Interviewer: Which surface of the target does the binder cover?

Designer: The target is an acylphosphatase from Gemmatimonadota. The nanobody covers a glycine-rich loop, the helix that follows it, and nearby arginine-bearing segments. All structures and outcomes here are computed, with each effect resting on a model's assessment of the interface, not on measurement.

Interviewer: Here are the sequences, each numbered straight along its chain, without an antibody numbering scheme.

Target: MESIHIEIRGRVQGVGFRWFVVEKAEELSLAGWVRNTSHGSVEIAAAGQRDALERFEAAMKPGPRGARVEEVRRLAAITPDSLPARFEIVR

Starting nanobody: QVQLAESGGGLVQPGGSLRLSCSASGGRIEFKYVGWYRQAPGKQRELVASIDDDGEPITNYADSVKGRFTISRDNVEKRVYLEMNNLKPEDTAVYYCNARRRGSQYWGQGTQVTVSS

Predicted complex (target, then binder):
Amino acid sequence: MESIHIEIRGRVQGVGFRWFVVEKAEELSLAGWVRNTSHGSVEIAAAGQRDALERFEAAMKPGPRGARVEEVRRLAAITPDSLPARFEIVR
Amino acid sequence: QVQLAESGGGLVQPGGSLRLSCSASGGRIEFKYVGWYRQAPGKQRELVASIDDDGEPITNYADSVKGRFTISRDNVEKRVYLEMNNLKPEDTAVYYCNARRRGSQYWGQGTQVTVSS
């Protein structure tokens, strides 16, 4: 079980990004969460098998139709066990 | 199965107005994300306007339509609207509504808007 903790910058809020993230996480059986930040980005923490996390992260680059992803940044590591088993949108 | 249907398209002169409507049928849906997209011939489908609601709705508009287009919704009637004012020839496209919910995405079949003198 591995994890990623990333911030997605660009035109990414208000475009259905969080719902797209939940869709992909459920397809790939990932634990974790996603949220909109107060400065206009989307923050994601996810945990699962390495190949699933790689596919998940690759899907974030194009994002949903309507988004414009300009940067994907790595954030501080998060322990996989601390993440909600059912992937959720948080505030 | 939830189905979306657009209506309200047509032919208008430059400077005119149209109101598009999108309805949902065939199931229960809560519109957390709903948006209007458009696709002109030979171009990719682009976001025009959207509502993304997690308890505090956030709206988004393409720069090309800000101040001219307004998105709104009525979750009781299961409808989403796009009020389009001061239409320009570059607004000519097929307009689609899109909704997302947990685990699912839905598109309508589209309604044609043509702005021509």

What holds them together?

Designer: In CDR1, K32 and Y33 lie against the target's W19. In CDR2, D52 and D54 pair with the target's R18. The CDR3 arginines R100 and R102 reach its E23 and E26, while framework residues meet its loops. This design is the current lead until a variant beats it.

Interviewer: What happens with D54Y, R100L and G103N?

Designer: The variant ranks far worse, with no reliable pose. D54 and R100 had salt bridges to the target's R18 and E23, which tyrosine and leucine cannot make. G103 only grazed the helix, so the lost charges are plausible causes.

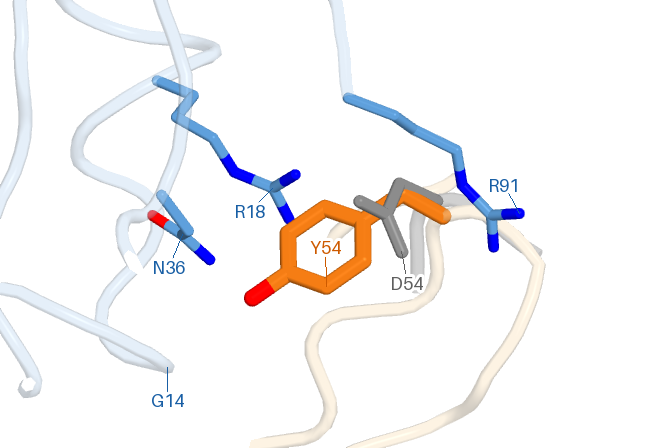
D54Y on the earlier pose near target G14, R18, N36 and R91, with the old side chain gray, the new orange and the target blue. Only one of the repeated predictions is pictured each time, with dashes for its possible hydrogen bonds; the text counts only contacts that most of the models share.

Interviewer: And Y33L, R100Y and G103A?

Designer: That comes out far behind in the prediction. Y33 covered the target's V15, G16 and W19, and leucine offers less flat surface, while R100 loses its charge. The model cannot place the variant confidently, so these are inferences.

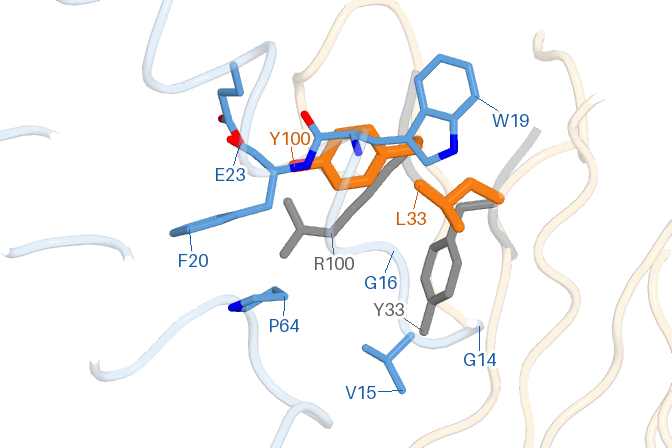
R100Y and Y33L on the earlier pose, near target V15, G16, W19 and E23.

Interviewer: How about I29L, P57E and R102G?

Designer: It is a much poorer predicted binder, without a dependable pose. Neither I29 nor P57 touched the target steadily. R102 lay against the target's V22, paired with E26 and hydrogen-bonded to F87's backbone. Glycine removes that reach, though replacing proline could also loosen CDR2.

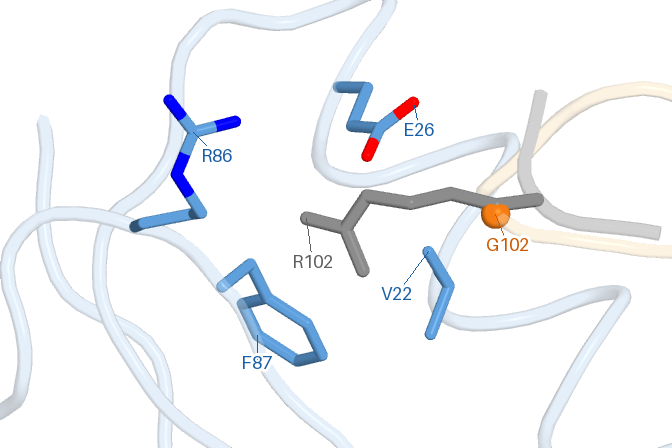
R102G beside target V22, E26, R86 and F87.

Interviewer: What about aromatics, with D54W, R100Y and R102Y?

Designer: They rank far worse, and the docking becomes uncertain. The original residues paired with the target's R18, E23 and E26 respectively. Neutral rings probably cannot stand in for those complementary charges.

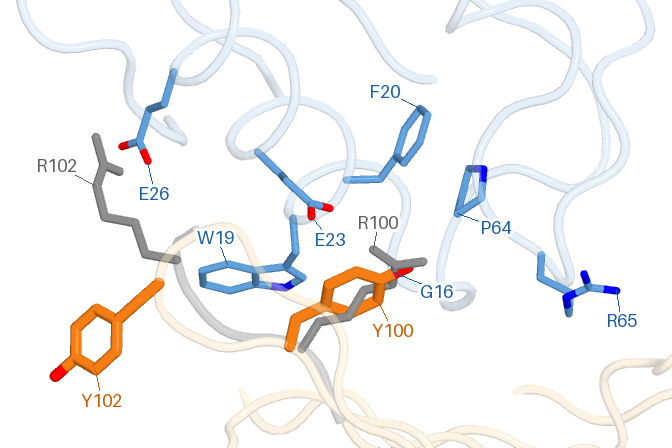
R102Y and R100Y on the earlier pose, near target W19, E23 and E26.

Interviewer: How do D52E, D54Y and G103R fare?

Designer: They fall far behind, with no trustworthy predicted complex. D52 hydrogen-bonded to the target's G16 backbone and W19, and shared R18 with D54. Lengthening one acid and removing the other may disrupt that arrangement; the added arginine's role is unknown.

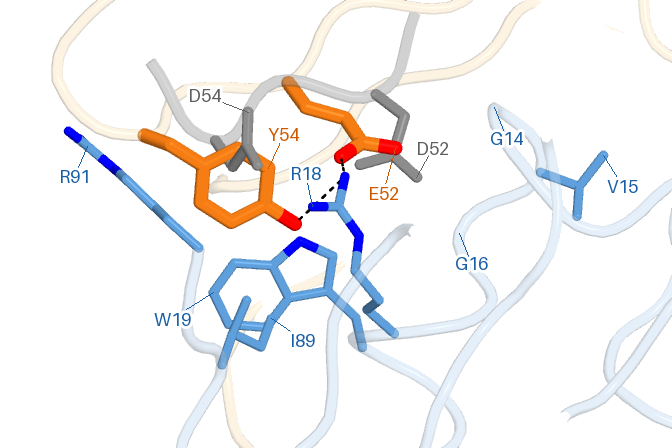
D52E and D54Y near target G14, G16, R18 and W19.

Interviewer: Suppose the acids move, with D52G, G55D and G103D?

Designer: The ranking is far worse, and no clear pose emerges. Glycine deletes D52's carboxylate, and an aspartate at 55, on the fringe near the target's R91, apparently cannot compensate. The acid at 103 may also be repelled by the target's E23 and E26.

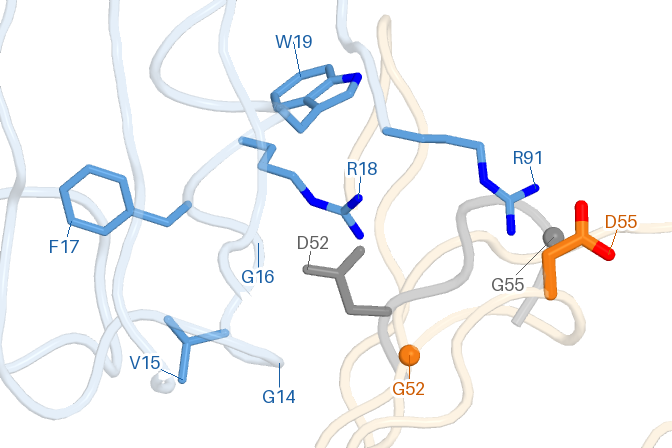
D52G and G55D near target G16, R18, W19 and R91.

Interviewer: What do D52E, G55E and R101L do?

Designer: The variant ranks worse. E52 keeps the salt bridge to the target's R18, but hydrogen-bonds to G14's backbone instead of G16 and W19. Y33 also loses its packing on the target's W19. Positions 55 and 101 remain marginal, suggesting that glutamate has a suitable charge at 52 but is too long.

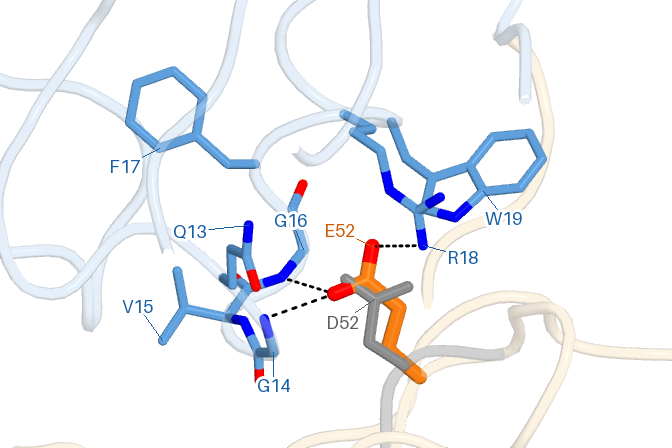
D52E beside target G14, G16, R18 and W19.

Interviewer: And K32L with D52Y?

Designer: This is a far poorer predicted binder, with its placement unresolved. Leucine might replace K32's packing on the target's W19, but tyrosine puts a bulky neutral ring where D52's small carboxylate fitted against the loop.

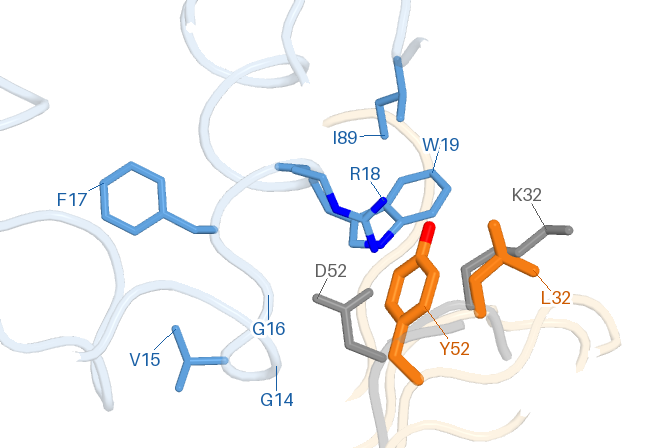
D52Y and K32L on the earlier pose, near target G16, R18 and W19.

Interviewer: What about R100F and G103L?

Designer: They come out behind in the prediction. F100 packs on the target's G16, W19 and F20, but gives up the E23 salt bridge, and L103 stays peripheral. The pose shifts: the binder's E56 gains a salt bridge to target R91, while Y37 loses target R65. The new contacts seem not to repay those losses.

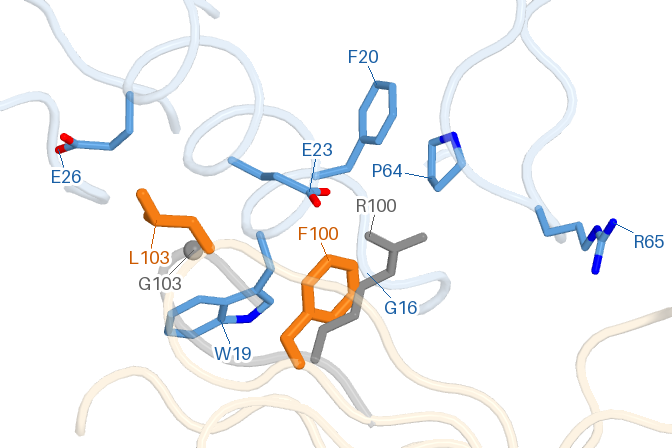
R100F and G103L near target G16, W19, F20 and E23.

Interviewer: How does G55F with I58T turn out?

Designer: It ranks better and becomes the current lead, carrying both substitutions forward. Where glycine scarcely reached the target's R91, F55 rests on I89, V90 and R91. T58 loses isoleucine's contact with target G14, which Y33 now engages, and Y37 moves from target R65 to G66. The ring's extra packing may help, but its effect isn't isolated.

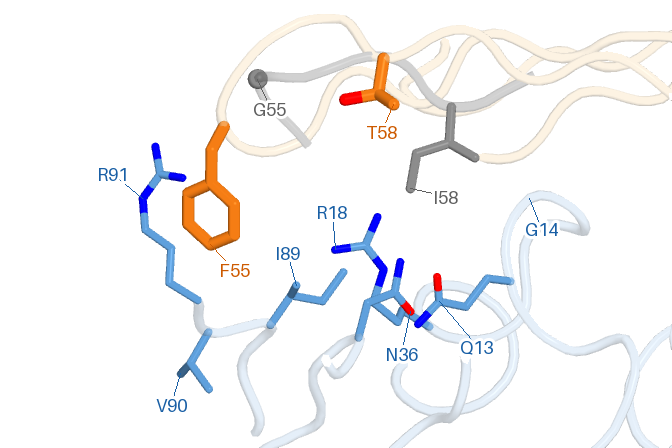
G55F and I58T near target G14, I89, V90 and R91.

Interviewer: From there, what do K32Y and Q105E give?

Designer: A far worse ranking, with no convincing pose. K32 lay on the target's W19, and Q105 in CDR3 just brushed its E23. Glutamate could introduce repulsion there, but the contacts don't settle the cause.

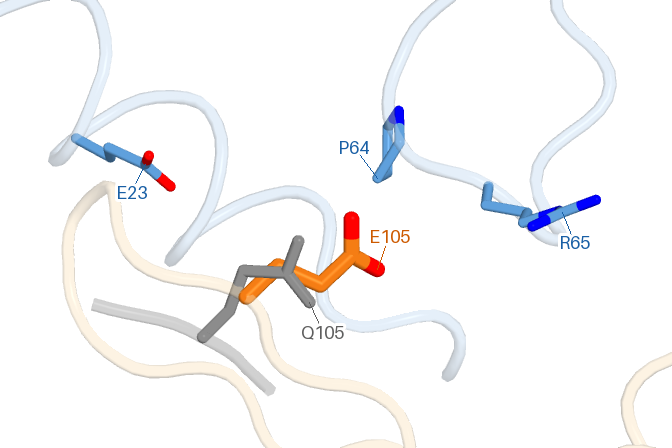
Q105E on the earlier pose, near target E23, P64 and R65.

Interviewer: And K32W, F55W and R100G?

Designer: They land far behind in the prediction. W32 still meets the target's W19, and W55 keeps I89 and R91 but loses V90. G100 gives up arginine's packing on target G16 and W19 and its E23 salt bridge. The pose shifts, and the larger rings apparently don't make up the difference.

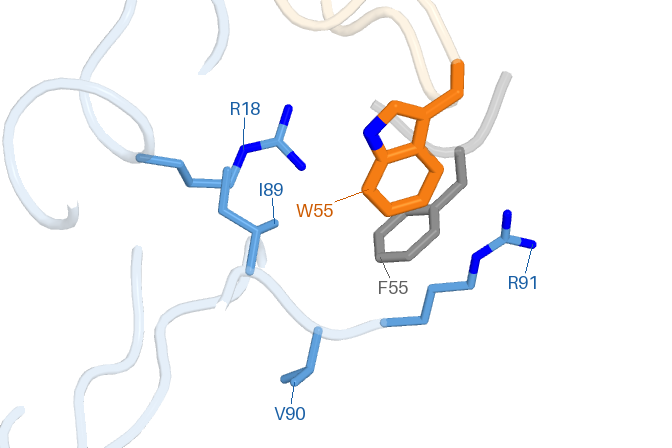
F55W beside target R18, I89, V90 and R91.

Interviewer: What about K32Y with T58I?

Designer: That is a much poorer predicted binder, lacking a reliable pose. Tyrosine again replaces the lysine on the target's W19, and position 58, which had no steady contact, regains its starting residue. The contacts offer no clear explanation.

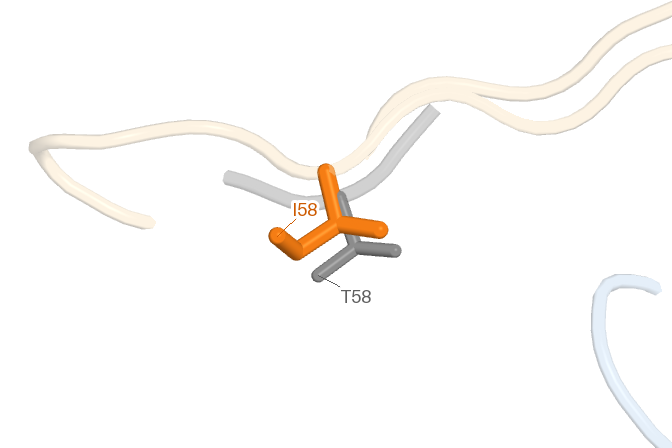
T58I on the earlier pose, with no target residue close enough to draw.

Interviewer: How about R28F, K32Y and F55G?

Designer: This ranks far better and becomes the current lead, retaining T58. Y32 packs on the target's W19 as lysine did, G55 gives up the ring's packing, and CDR1 position 28 has no steady contact before or after. The pose shifts: Y37 regains target R65 and L47 reaches target R11, while Y33 leaves target G14 and G16. Both earlier K32Y variants had R28 and F55, so tyrosine's effect may depend on those positions. No single substitution can take the credit.

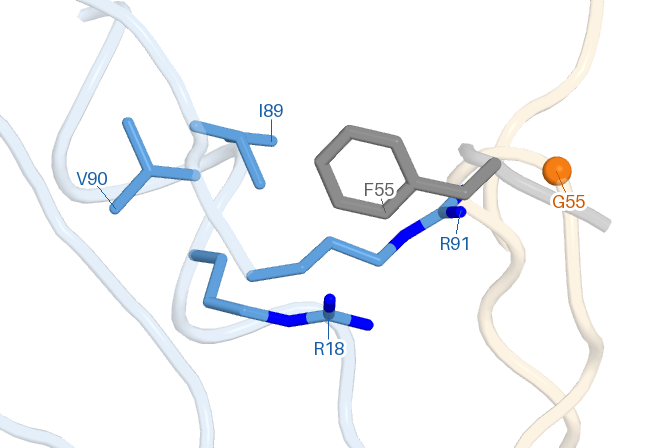
F55G beside target R18, I89, V90 and R91.

Interviewer: What happens with D53F, D54Q and R100E?

Designer: The variant drops far behind, with no dependable predicted pose. D53 hardly met the target, but D54 now pairs with both its R18 and R91, and R100 hydrogen-bonds to its V15 and R65 backbones. Glutamine lacks the charge for those salt bridges, and glutamate cannot donate those hydrogen bonds.

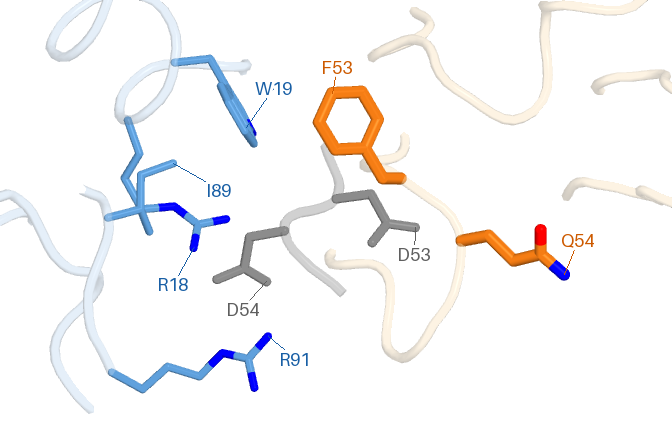
D54Q and D53F on the earlier pose, near target R18, W19 and R91.

Interviewer: And Y32K, D54W and G55Y?

Designer: They rank far worse, and the model settles on no clear arrangement. The ring against the target's W19 goes, as does the acid pairing with its R18 and R91. Adjacent aromatics might also crowd CDR2.

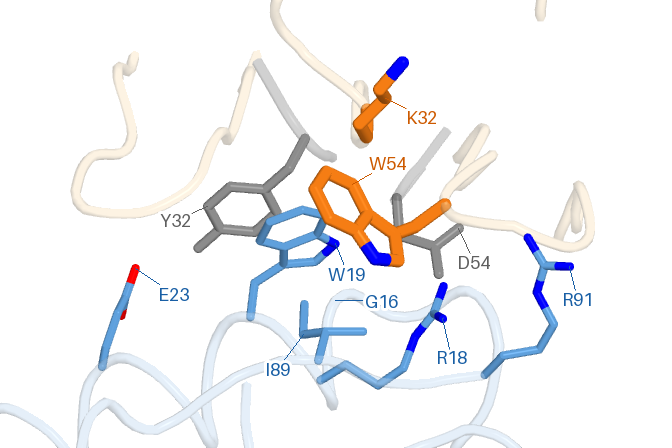
D54W and Y32K near target R18, W19, E23 and R91.

Interviewer: What do Y32W, G55W and T59I give?

Designer: A far poorer predicted binder, uncertainly placed. Y32 lay on the target's W19, G55 skimmed R91, and T59 skimmed Q13 and G14. Added bulk may not suit this pose, though the contacts don't single out a cause.

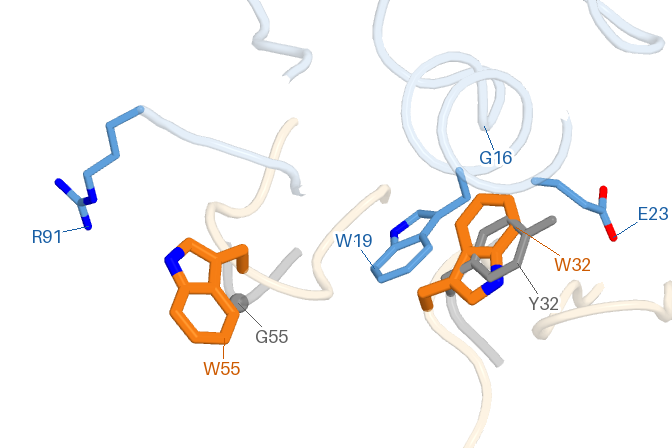
Y32W and G55W near target G16, W19, E23 and R91.

Interviewer: How do Y32K and R102G fare?

Designer: They come out far behind in the prediction, without a credible pose. The variant removes the tyrosine against the target's W19 and the salt bridge to its E26; either loss could matter.

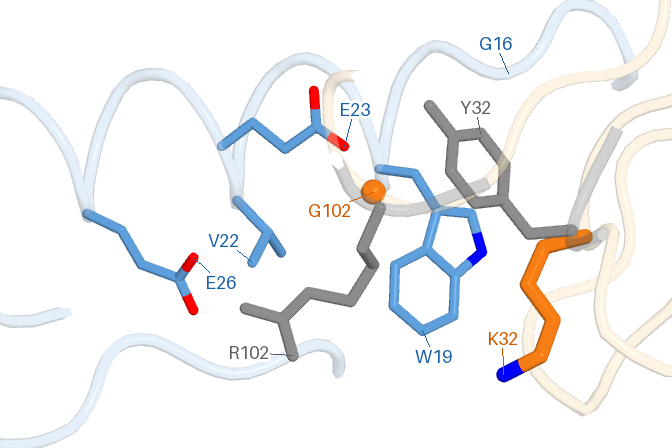
R102G and Y32K on the earlier pose, near target W19, V22 and E26.

Interviewer: Which design is best overall?

Designer: The one carrying R28F, K32Y and I58T, with glycine restored at 55. It ranks far better than the start and has a confidently predicted interface, although real binding is unknown.

Its sequence is: QVQLAESGGGLVQPGGSLRLSCSASGGFIEFYYVGWYRQAPGKQRELVASIDDDGEPTTNYADSVKGRFTISRDNVEKRVYLEMNNLKPEDTAVYYCNARRRGSQYWGQGTQVTVSS

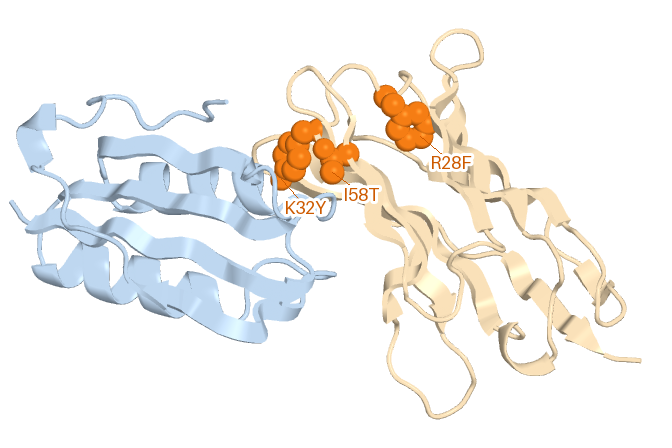
The final complex, with the target pale blue, the binder pale orange and side chains differing from the start as orange spheres.

Interviewer: So what does this target want from a binder?

Designer: The predictions favor a short acid at binder position 52, against the backbone of the target's G14 to G16 and its R18, and another at 54, pairing with R18 and R91. They favor arginine at 100 for backbone hydrogen bonds and at 102 for the target's E26. Tyrosine at 32 suits the target's W19 when accompanied by F28, G55 and T58, while Y33 covers target V15. The framework contributes too, with Y37 and W107 on target R65, and L47 and N60 on target R11.

The predictions disfavor removing those charges, lengthening D52, or trading them for aromatic bulk. A ring at 55 appears in one improved variant but is unnecessary in the best. Because substitutions always came in groups, these preferences are inferences about combinations.